# Designing a minibinder for an Enterococcus italicus helix-turn-helix protein

A glutamate sits on a helix of the target beside a stretch of isoleucines and leucines, and in the starting model it meets arginine, tyrosine, threonine and phenylalanine side chains from the binder. The target is a helix-turn-helix type 11 domain-containing protein from Enterococcus italicus, possibly just one domain of it, and the binder has 68 residues. All structures and binding effects here are computed, and none is measured.

Target sequence: MQELTIIEQSVLELIPRGGAVKRSASEIASLVGLERRDIQAVVNRLVKKGVPIVAKRDGRYIERGYYIATTEEERTKGLISLKRQQKDTEERIKLVEHADLKNWENNLKRAVSE

Starting binder: QPASPEEKEYGRRTIKRFITQMLRRKAGTLSAAELRARLDKALRDFAKVLTAEDRAELERVLREVLAR

The predicted pose of the binder on its target:
């Protein structure tokens, strides 16, 4: 068994199994007396250790909830949001990479005024 | 949204359980000084959650495991 720190064990215990219930990073942070950012870091470490933690999304950006996928369906559904984020990031990189460094501002002013 | 009293109680008990388990499991492999350091770190890490009663209980557990 991989050895987990007490923080990692505590956070892992507090992440619901299955997608019926979710718990946000903020909720977990409140329960263990840490900050939201700390919980995100712990979740990343747990994923690197092989825990199938996914985020439940229901079409709203302001709500996030973690759960542990228990079926292939839950795993696939949980990854849809992450894969969409990856695609959006890749597109943003391409857009910035190909932006016209010399003329972007003039081009934008022309698109606004007639 | 703040956690309910019940959720906070579950979180507090969960943390206390894992600290106790660490002390008992590591007592056979760590020195007294190392166990003390581990408990002190845990008490600092969870200071916002553990009560004074919890801390006293964990100190008793440390004394118990070291008394052997």
């Amino acid at each position: 068994m991989q050895e987990l720190t007490i923080i990692e064990q505590s956070v892992l215990e507090l992440i619901p199994r299955g997608g019926a219930v979710k718990r946000s990073a903020s909720e977990i942070a409140s329960l263990v007396g840490l900050e939201r950012r700390d919980i995100q870091a712990v979740v990343n470490r747990l994923v690197k250790k092989g825990v199938p933690i996914v985020a439940k999304r229901d079409g709203r950006y302001i709500e996030r909830g973690y759960y542990i996928a228990t079926t292939e369906e839950e795993r696939t559904k949980g990854l849809i949001s992450l894969k969409r984020q990856q695609k959006d990031t890749e597109e943003r990189i391409k857009l910035v990479e190909h932006a016209d460094l010399k003329n972007w501002e003039n081009n934008l002013k022309r698109a606004v005024s007639e | 949204q703040p956690a309910s009293p019940e959720e906070k109680e579950y979180g507090r008990r969960t943390i206390k359980r894992f600290i106790t388990q660490m002390l008992r499991r590591k007592a056979g492999t760590l020195s007294a000084a190392e166990l003390r350091a581990r408990l002190d770190k845990a008490l600092r890490d969870f200071a916002k959650v553990l009560t004074a009663e919890d801390r006293a209980e964990l100190e008793r557990v440390l004394r118990e495991v070291l008394a052997r």

Every substitution is made in the binder. Each design is built on and compared with the reference, meaning the best design so far.

## The binder's first and second helices

Q: Binder Lys26 and Lys48 form salt bridges with target Glu3 and Glu35 respectively. Lys48 also rests on target Gly33, and Asp45 grazes target Ile7 and Leu34. What happens to binding if we go with lysine 26, aspartate 45 and lysine 48 all to glutamate?

A: It is predicted to get much weaker, and no reliable complex emerges. Placing negative charges opposite target glutamates plausibly causes repulsion.

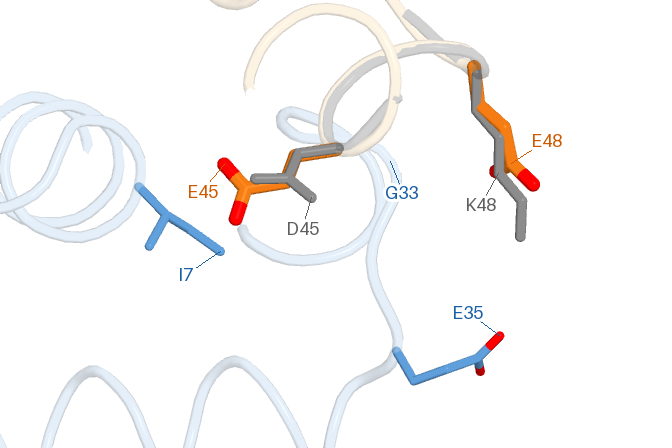
Aspartate 45 and lysine 48 to glutamate near target Ile7, Gly33 and Glu35, with old side chains gray, new ones orange and target residues blue. The close-ups each come from a single predicted structure, whose polar contacts are dashed; the description keeps to bonds found in a majority of the models.

Q: In the first helix, Phe18 lies against target Gln9, Ser10 and Glu13, and Ile19 against target Ile6. Do phenylalanine 18 to tyrosine, isoleucine 19 to valine and lysine 48 to leucine, at the bridge to target Glu35, tend to improve or spoil binding?

A: They tend to spoil it in the prediction, and the binder's placement is uncertain. The added hydroxyl, shorter side chain or missing charge could each contribute.

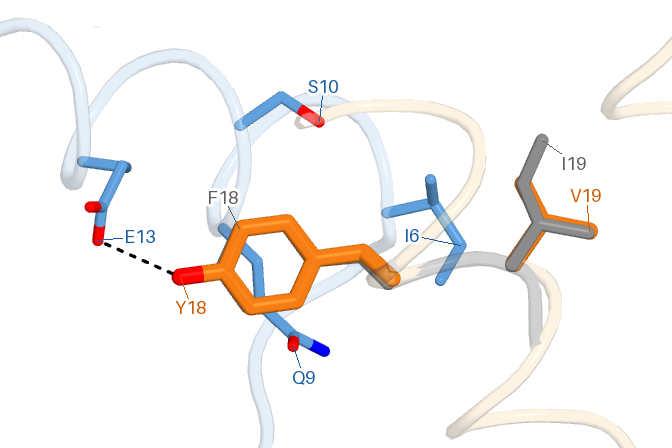
Phenylalanine 18 to tyrosine and isoleucine 19 to valine, with target Ile6, Gln9, Ser10 and Glu13.

Q: Gly11 and Ala42 only brush target Leu31 and Ile6 respectively, while Val49 sits against target Val32. If the reference acquires glycine 11 to isoleucine, alanine 42 to tryptophan and valine 49 to tyrosine, where would binding move?

A: Far downward, most likely, with no dependable model of the complex. All three add bulk, which suggests crowding.

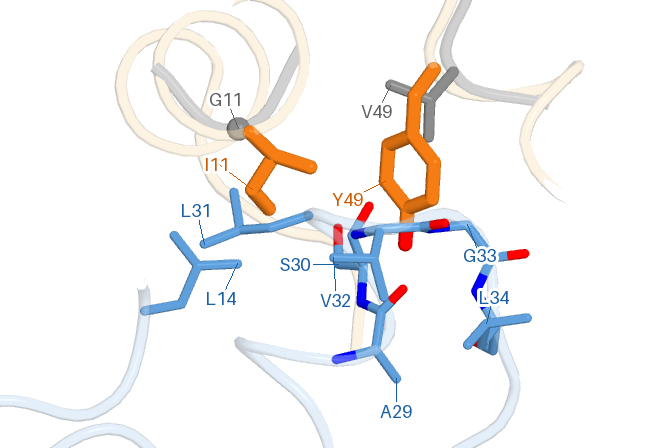
Valine 49 to tyrosine and glycine 11 to isoleucine, overlaid on the earlier pose near target Leu14, Leu31 and Val32.

## Around the target's Ser30 to Glu35 stretch

Q: Lys8 skims target Ser30 and Leu31, Met22 contacts target Ile6, and Val49 meets target Val32. What happens to binding with lysine 8 to arginine, methionine 22 to glutamine and valine 49 to alanine?

A: It likely goes up, and this design becomes the reference. Gln22 and Ala49 keep their predecessors' partners, and Arg8 grazes target Leu31. Binder Ala3 gains a backbone hydrogen bond to target Ser30, Glu7 reaches target Leu31 and Thr14 reaches target Ser10, while Tyr10 loses its hydrogen bond to target Glu13. The binder may settle differently, but no single substitution can be credited.

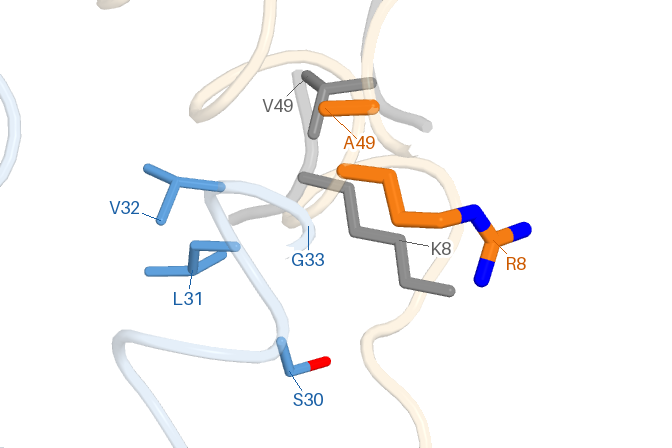
Valine 49 to alanine and lysine 8 to arginine, with target Ser30, Leu31, Val32 and Gly33.

Q: Glu7, Gln22 and Asp45 touch target Leu31, Ile6 and Ile7 respectively. How would you classify the effect on binding of glutamate 7 to aspartate, glutamine 22 to methionine and aspartate 45 to asparagine?

A: Essentially unchanged, as predicted by the model, so the reference stays. Each replacement keeps its partner, although binder Ala3 loses its hydrogen bond to target Ser30. Similar side chains seem tolerated here.

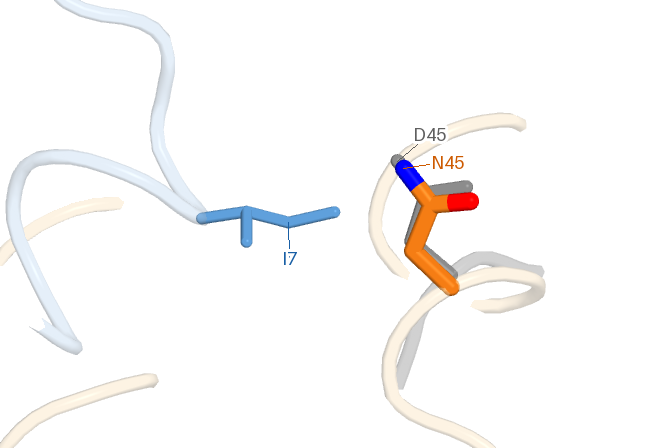
Aspartate 45 to asparagine beside target Ile7.

Q: Lys48, in the second helix, lies over target Gly33 and pairs with target Glu35. Which direction does affinity move with lysine 48 to leucine alone?

A: Downward, in the prediction. Leucine still covers target Gly33 but cannot form the salt bridge, so the positive charge appears to matter.

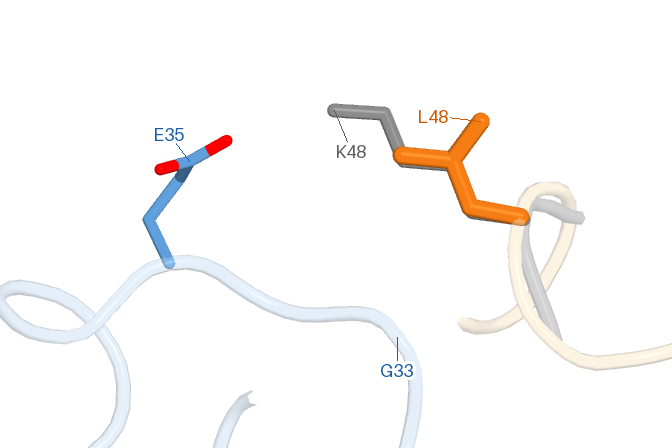
Lysine 48 to leucine, with target Gly33 and Glu35.

Q: Arg8 makes only glancing contact with target Leu31. What happens to binding if we go with arginine 8 to lysine?

A: Nothing much is predicted to change, and Arg8 stays. Lysine lightly touches target Ser30 and Leu31. Either basic residue seems to serve, so arginine probably did not drive the earlier gain.

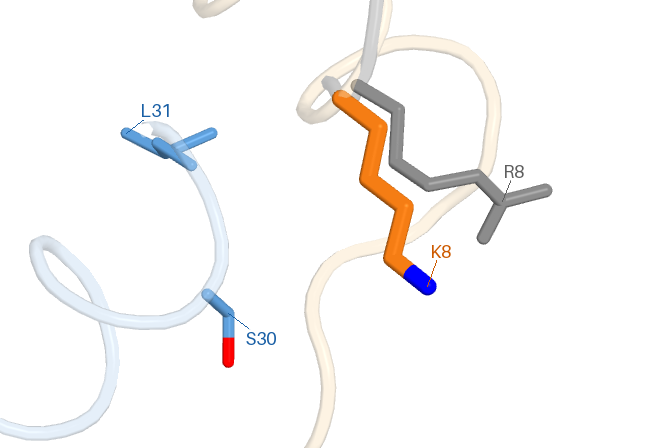
Arginine 8 to lysine near target Ser30 and Leu31.

## The face opposite target Ile6 and Ile7

Q: Pro2, in the opening loop, grazes target Ser30. Phe46 contacts target Ile6, Ile7 and Val32, and Ala49 also meets that valine. Do proline 2 to histidine, phenylalanine 46 to tryptophan and alanine 49 to valine tend to improve or spoil binding?

A: They are predicted to spoil it badly, leaving no trustworthy arrangement. Tryptophan may be too large for this hydrophobic spot, though its effect is not isolated.

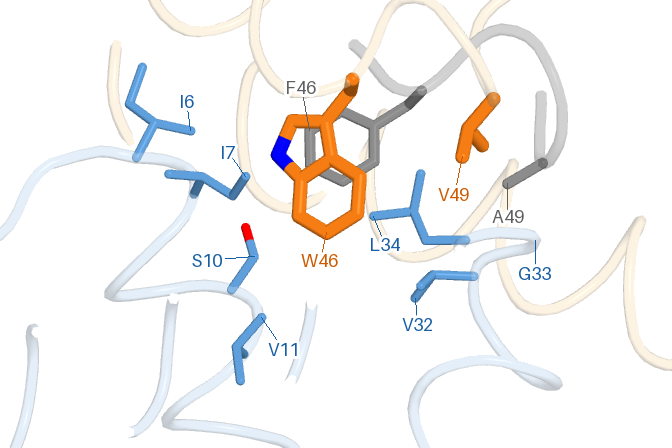
Phenylalanine 46 to tryptophan and alanine 49 to valine, with target residues including Ile6, Ile7 and Val32.

Q: Phe18 covers target Gln9, Ser10 and Glu13, Lys26 pairs with target Glu3, and Asp45 touches target Ile7. If the reference acquires phenylalanine 18 to leucine, lysine 26 to glutamate and aspartate 45 to serine, where would binding move?

A: Sharply downward, most likely. Leu18 and Ser45 keep the same partners and binder Phe46 gains target Ser10, but Glu26 makes no lasting contact. Binder Ala3, Thr14 and Ile19 lose their hold on target Ser30, Ser10 and Ile6 respectively. Losing the ring or reversing the charge could be responsible.

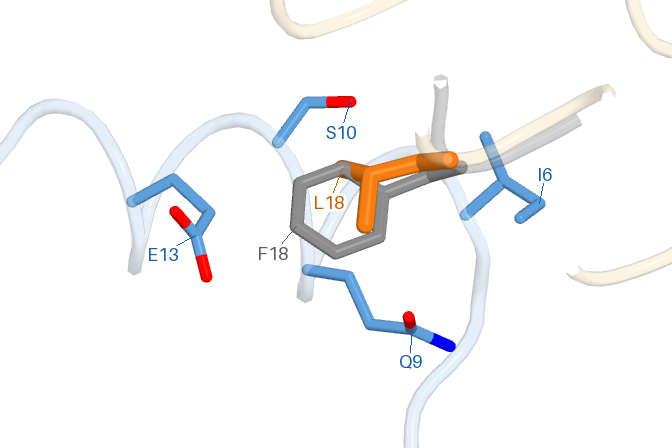
Phenylalanine 18 to leucine, with target Ile6, Gln9, Ser10 and Glu13.

Q: Phe18 rests on target Gln9, Ser10 and Glu13, Asp45 on target Ile7, and Phe46 on target Ile6, Ile7 and Val32. What happens to binding with phenylalanine 18 to tyrosine, aspartate 45 to asparagine and phenylalanine 46 to methionine?

A: It likely drops a long way, and the complex cannot be modelled with confidence. Asn45 was tolerated in an earlier combination, so suspicion falls on replacing the phenylalanines.

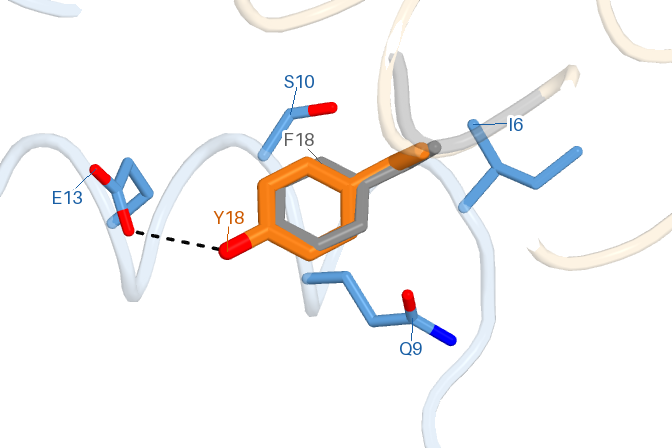
Phenylalanine 18 to tyrosine beside target Ile6, Gln9, Ser10 and Glu13.

Q: Ala42, in the second helix, scarcely reaches target Ile6. How would you classify the effect on binding of alanine 42 to methionine?

A: Greatly decreased, by prediction. Methionine does pack against target Ile6, as binder Phe18 now does, while Ile19 loses that contact and Thr14 loses target Ser10. The longer side chain may crowd its neighbours, so an added hydrophobic contact need not help.

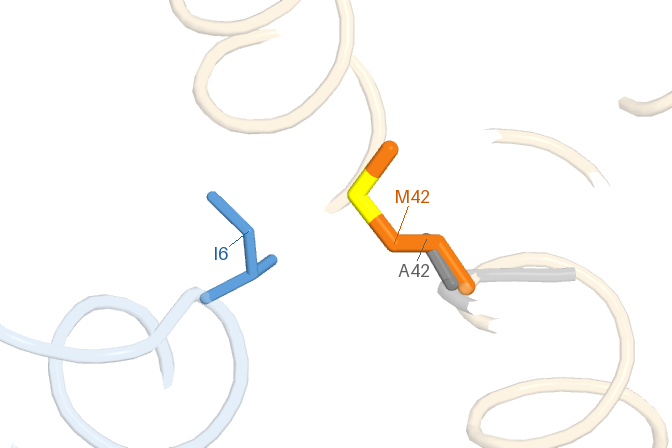
Alanine 42 to methionine next to target Ile6.

## The polar edges

Q: Arg17, in the first helix, forms a salt bridge with target Glu13. Which direction does affinity move with arginine 17 to proline?

A: Steeply downward, in the prediction, with no convincing bound position. Proline removes the charge and tends to break helices, and either could account for the result.

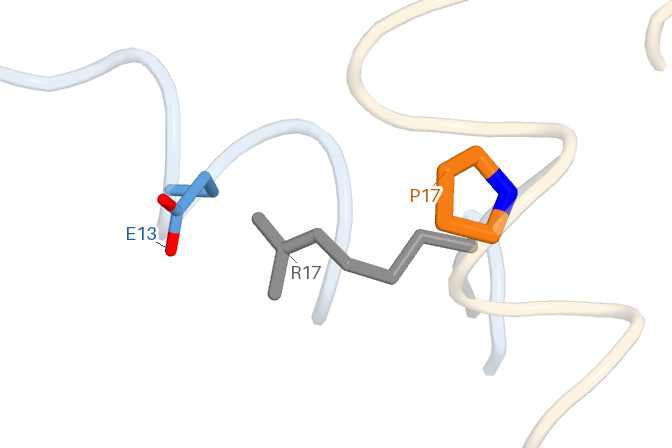
Arginine 17 to proline, overlaid on the earlier pose with target Glu13.

Q: Arg12, in the same helix, only just touches target Leu31. What happens to binding if we go with arginine 12 to tryptophan?

A: It is expected to get much weaker, and the binder finds no clear position. So slight an original contact does not explain this.

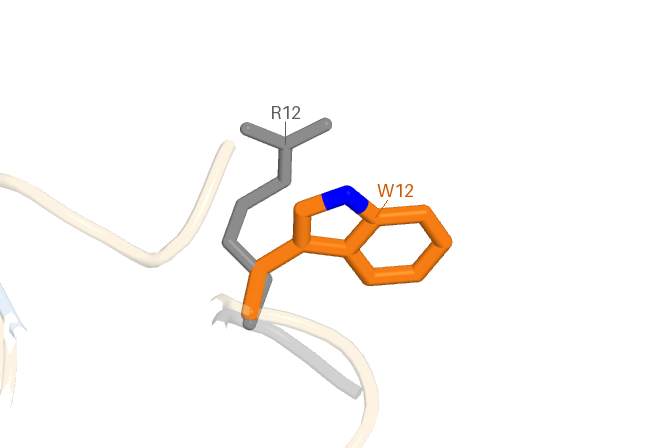
Arginine 12 to tryptophan, overlaid on the earlier pose, with no target residue close enough to draw.

Q: Lys26 forms a salt bridge with target Glu3. Does lysine 26 to asparagine tend to improve or spoil binding?

A: It seems to do neither in the model, and Lys26 stays. Asparagine has no persistent target contact, so this bridge appears dispensable. That does not establish that a negative charge would be tolerated.

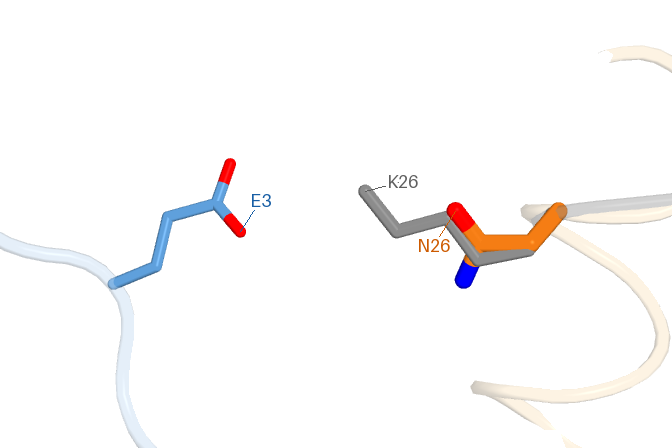
Lysine 26 to asparagine near target Glu3.

Q: Glu7 touches target Leu31, Gln22 touches target Ile6, and Lys48 meets target Gly33 and Glu35. If the reference acquires glutamate 7 to tyrosine, glutamine 22 to isoleucine and lysine 48 to tyrosine, where would binding move?

A: Far downward, most likely, and no reliable complex forms in the model. Losing the charge at position 48 probably contributes, as it seems to with leucine.

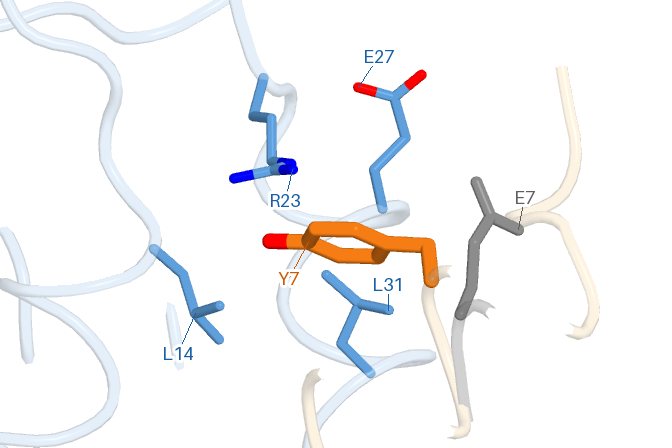
Glutamate 7 to tyrosine, overlaid on the earlier pose with target Leu14, Arg23, Glu27 and Leu31.

Q: Glu7 lies against target Leu31 near the start of the first helix. What happens to binding with glutamate 7 to tyrosine alone?

A: It likely goes down. Tyrosine still touches target Leu31, so the contacts offer no explanation. The position may prefer a smaller or acidic side chain.

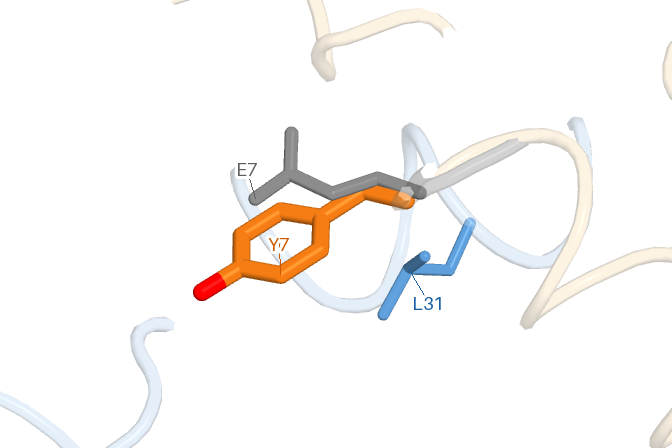
Glutamate 7 to tyrosine beside target Leu31.

## The hydrophobic strip from target Ile6 to Leu31

Q: Phe46 spans target Ile6, Ile7 and Val32. How would you classify the effect on binding of phenylalanine 46 to isoleucine?

A: Strongly decreased in the prediction, with no credible docked arrangement. Together with the designs carrying tryptophan and methionine, this suggests that the ring's size and shape matter beyond hydrophobicity.

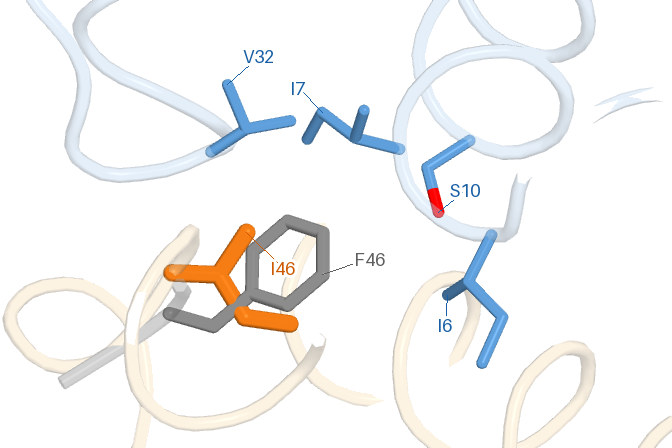
Phenylalanine 46 to isoleucine, with target Ile6, Ile7, Ser10 and Val32.

Q: Gly11, in the first helix, hardly touches target Leu31. Which direction does affinity move with glycine 11 to alanine?

A: Upward, in the prediction, and this design becomes the reference. The new methyl group nestles against target Leu14 and Leu31. Binder Ala3 exchanges its hydrogen bond to target Ser30 for contact with Leu31, and Glu7 leaves that leucine for a salt bridge with target Arg23. Binder Tyr10 regains its hydrogen bond to target Glu13, while Thr14 loses target Ser10. Alanine probably steadies the helix and fills a small gap that isoleucine may overfill.

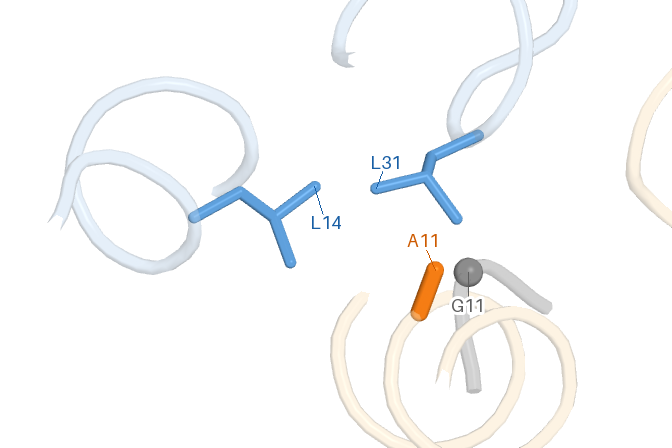
Glycine 11 to alanine, with target Leu14 and Leu31.

Q: Glu7 now pairs with target Arg23, Arg8 grazes target Leu31, and Ala49 contacts target Val32. What happens to binding if we go with glutamate 7 to aspartate, arginine 8 to lysine and alanine 49 to valine?

A: It is predicted to improve, and all three are kept. Asp7 holds the salt bridge despite lying near the like charge of target Glu27. Lys8 settles against target Leu31, and Val49 stays on target Val32. Binder Phe18 gains target Ile6 as Ile19 loses it, and Phe46 loses target Ser10 and Val32. The fit may be snugger with Ala11 present, but the individual contributions are unknown.

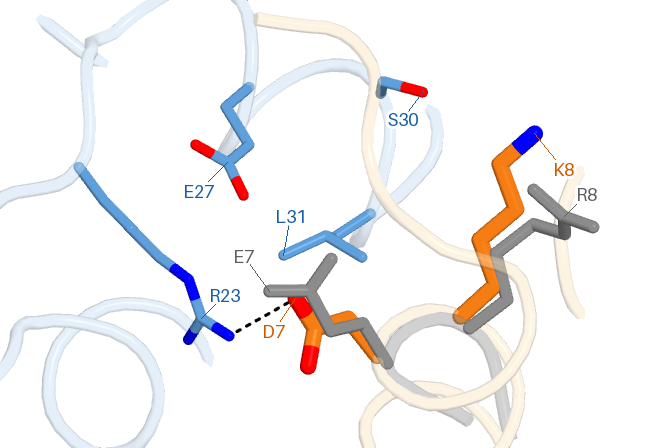
Glutamate 7 to aspartate and arginine 8 to lysine, with target Arg23, Glu27, Ser30 and Leu31.

## The whole interface

This last design is the best overall, with a confidently modelled interface and far better predicted binding than the start. Since positions 8 and 49 have reverted, its net substitutions are glutamate 7 to aspartate, glycine 11 to alanine and methionine 22 to glutamine.

Final binder: QPASPEDKEYARRTIKRFITQQLRRKAGTLSAAELRARLDKALRDFAKVLTAEDRAELERVLREVLAR

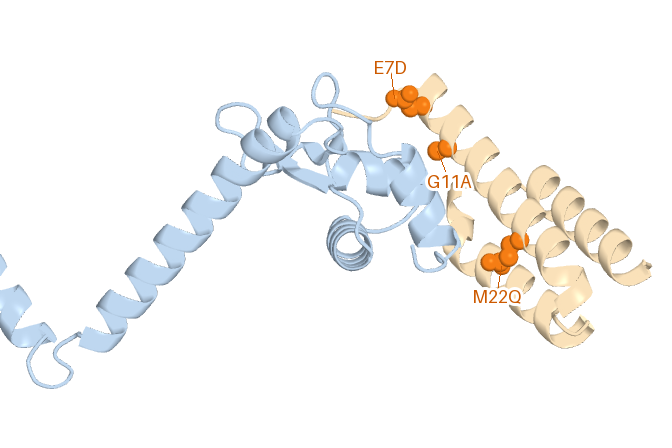
The final complex, with the target pale blue, the binder pale orange and side chains that differ from the start as orange spheres.

The predictions favor a close hydrophobic fit with alanine at binder position 11, against target Leu14 and Leu31, and phenylalanine at 46, against target Ile6 and Ile7. They also favor keeping Phe18 along the target helix, although it is only replaced in combinations. Position 42 appears to need a small side chain, and position 49 accepts alanine or valine beside target Val32.

Around this core, the predictions favor lysine at binder position 48 for target Glu35 and an acidic residue at 7 for target Arg23, with Arg12 and Arg17 retained. Positions 8, 22 and 45 appear to accept similar side chains, and 26 tolerates neutral asparagine. The changes to avoid are bulky residues at 7, 12 or 42, proline in the first helix and, on less direct evidence, negative charges facing the target's glutamates.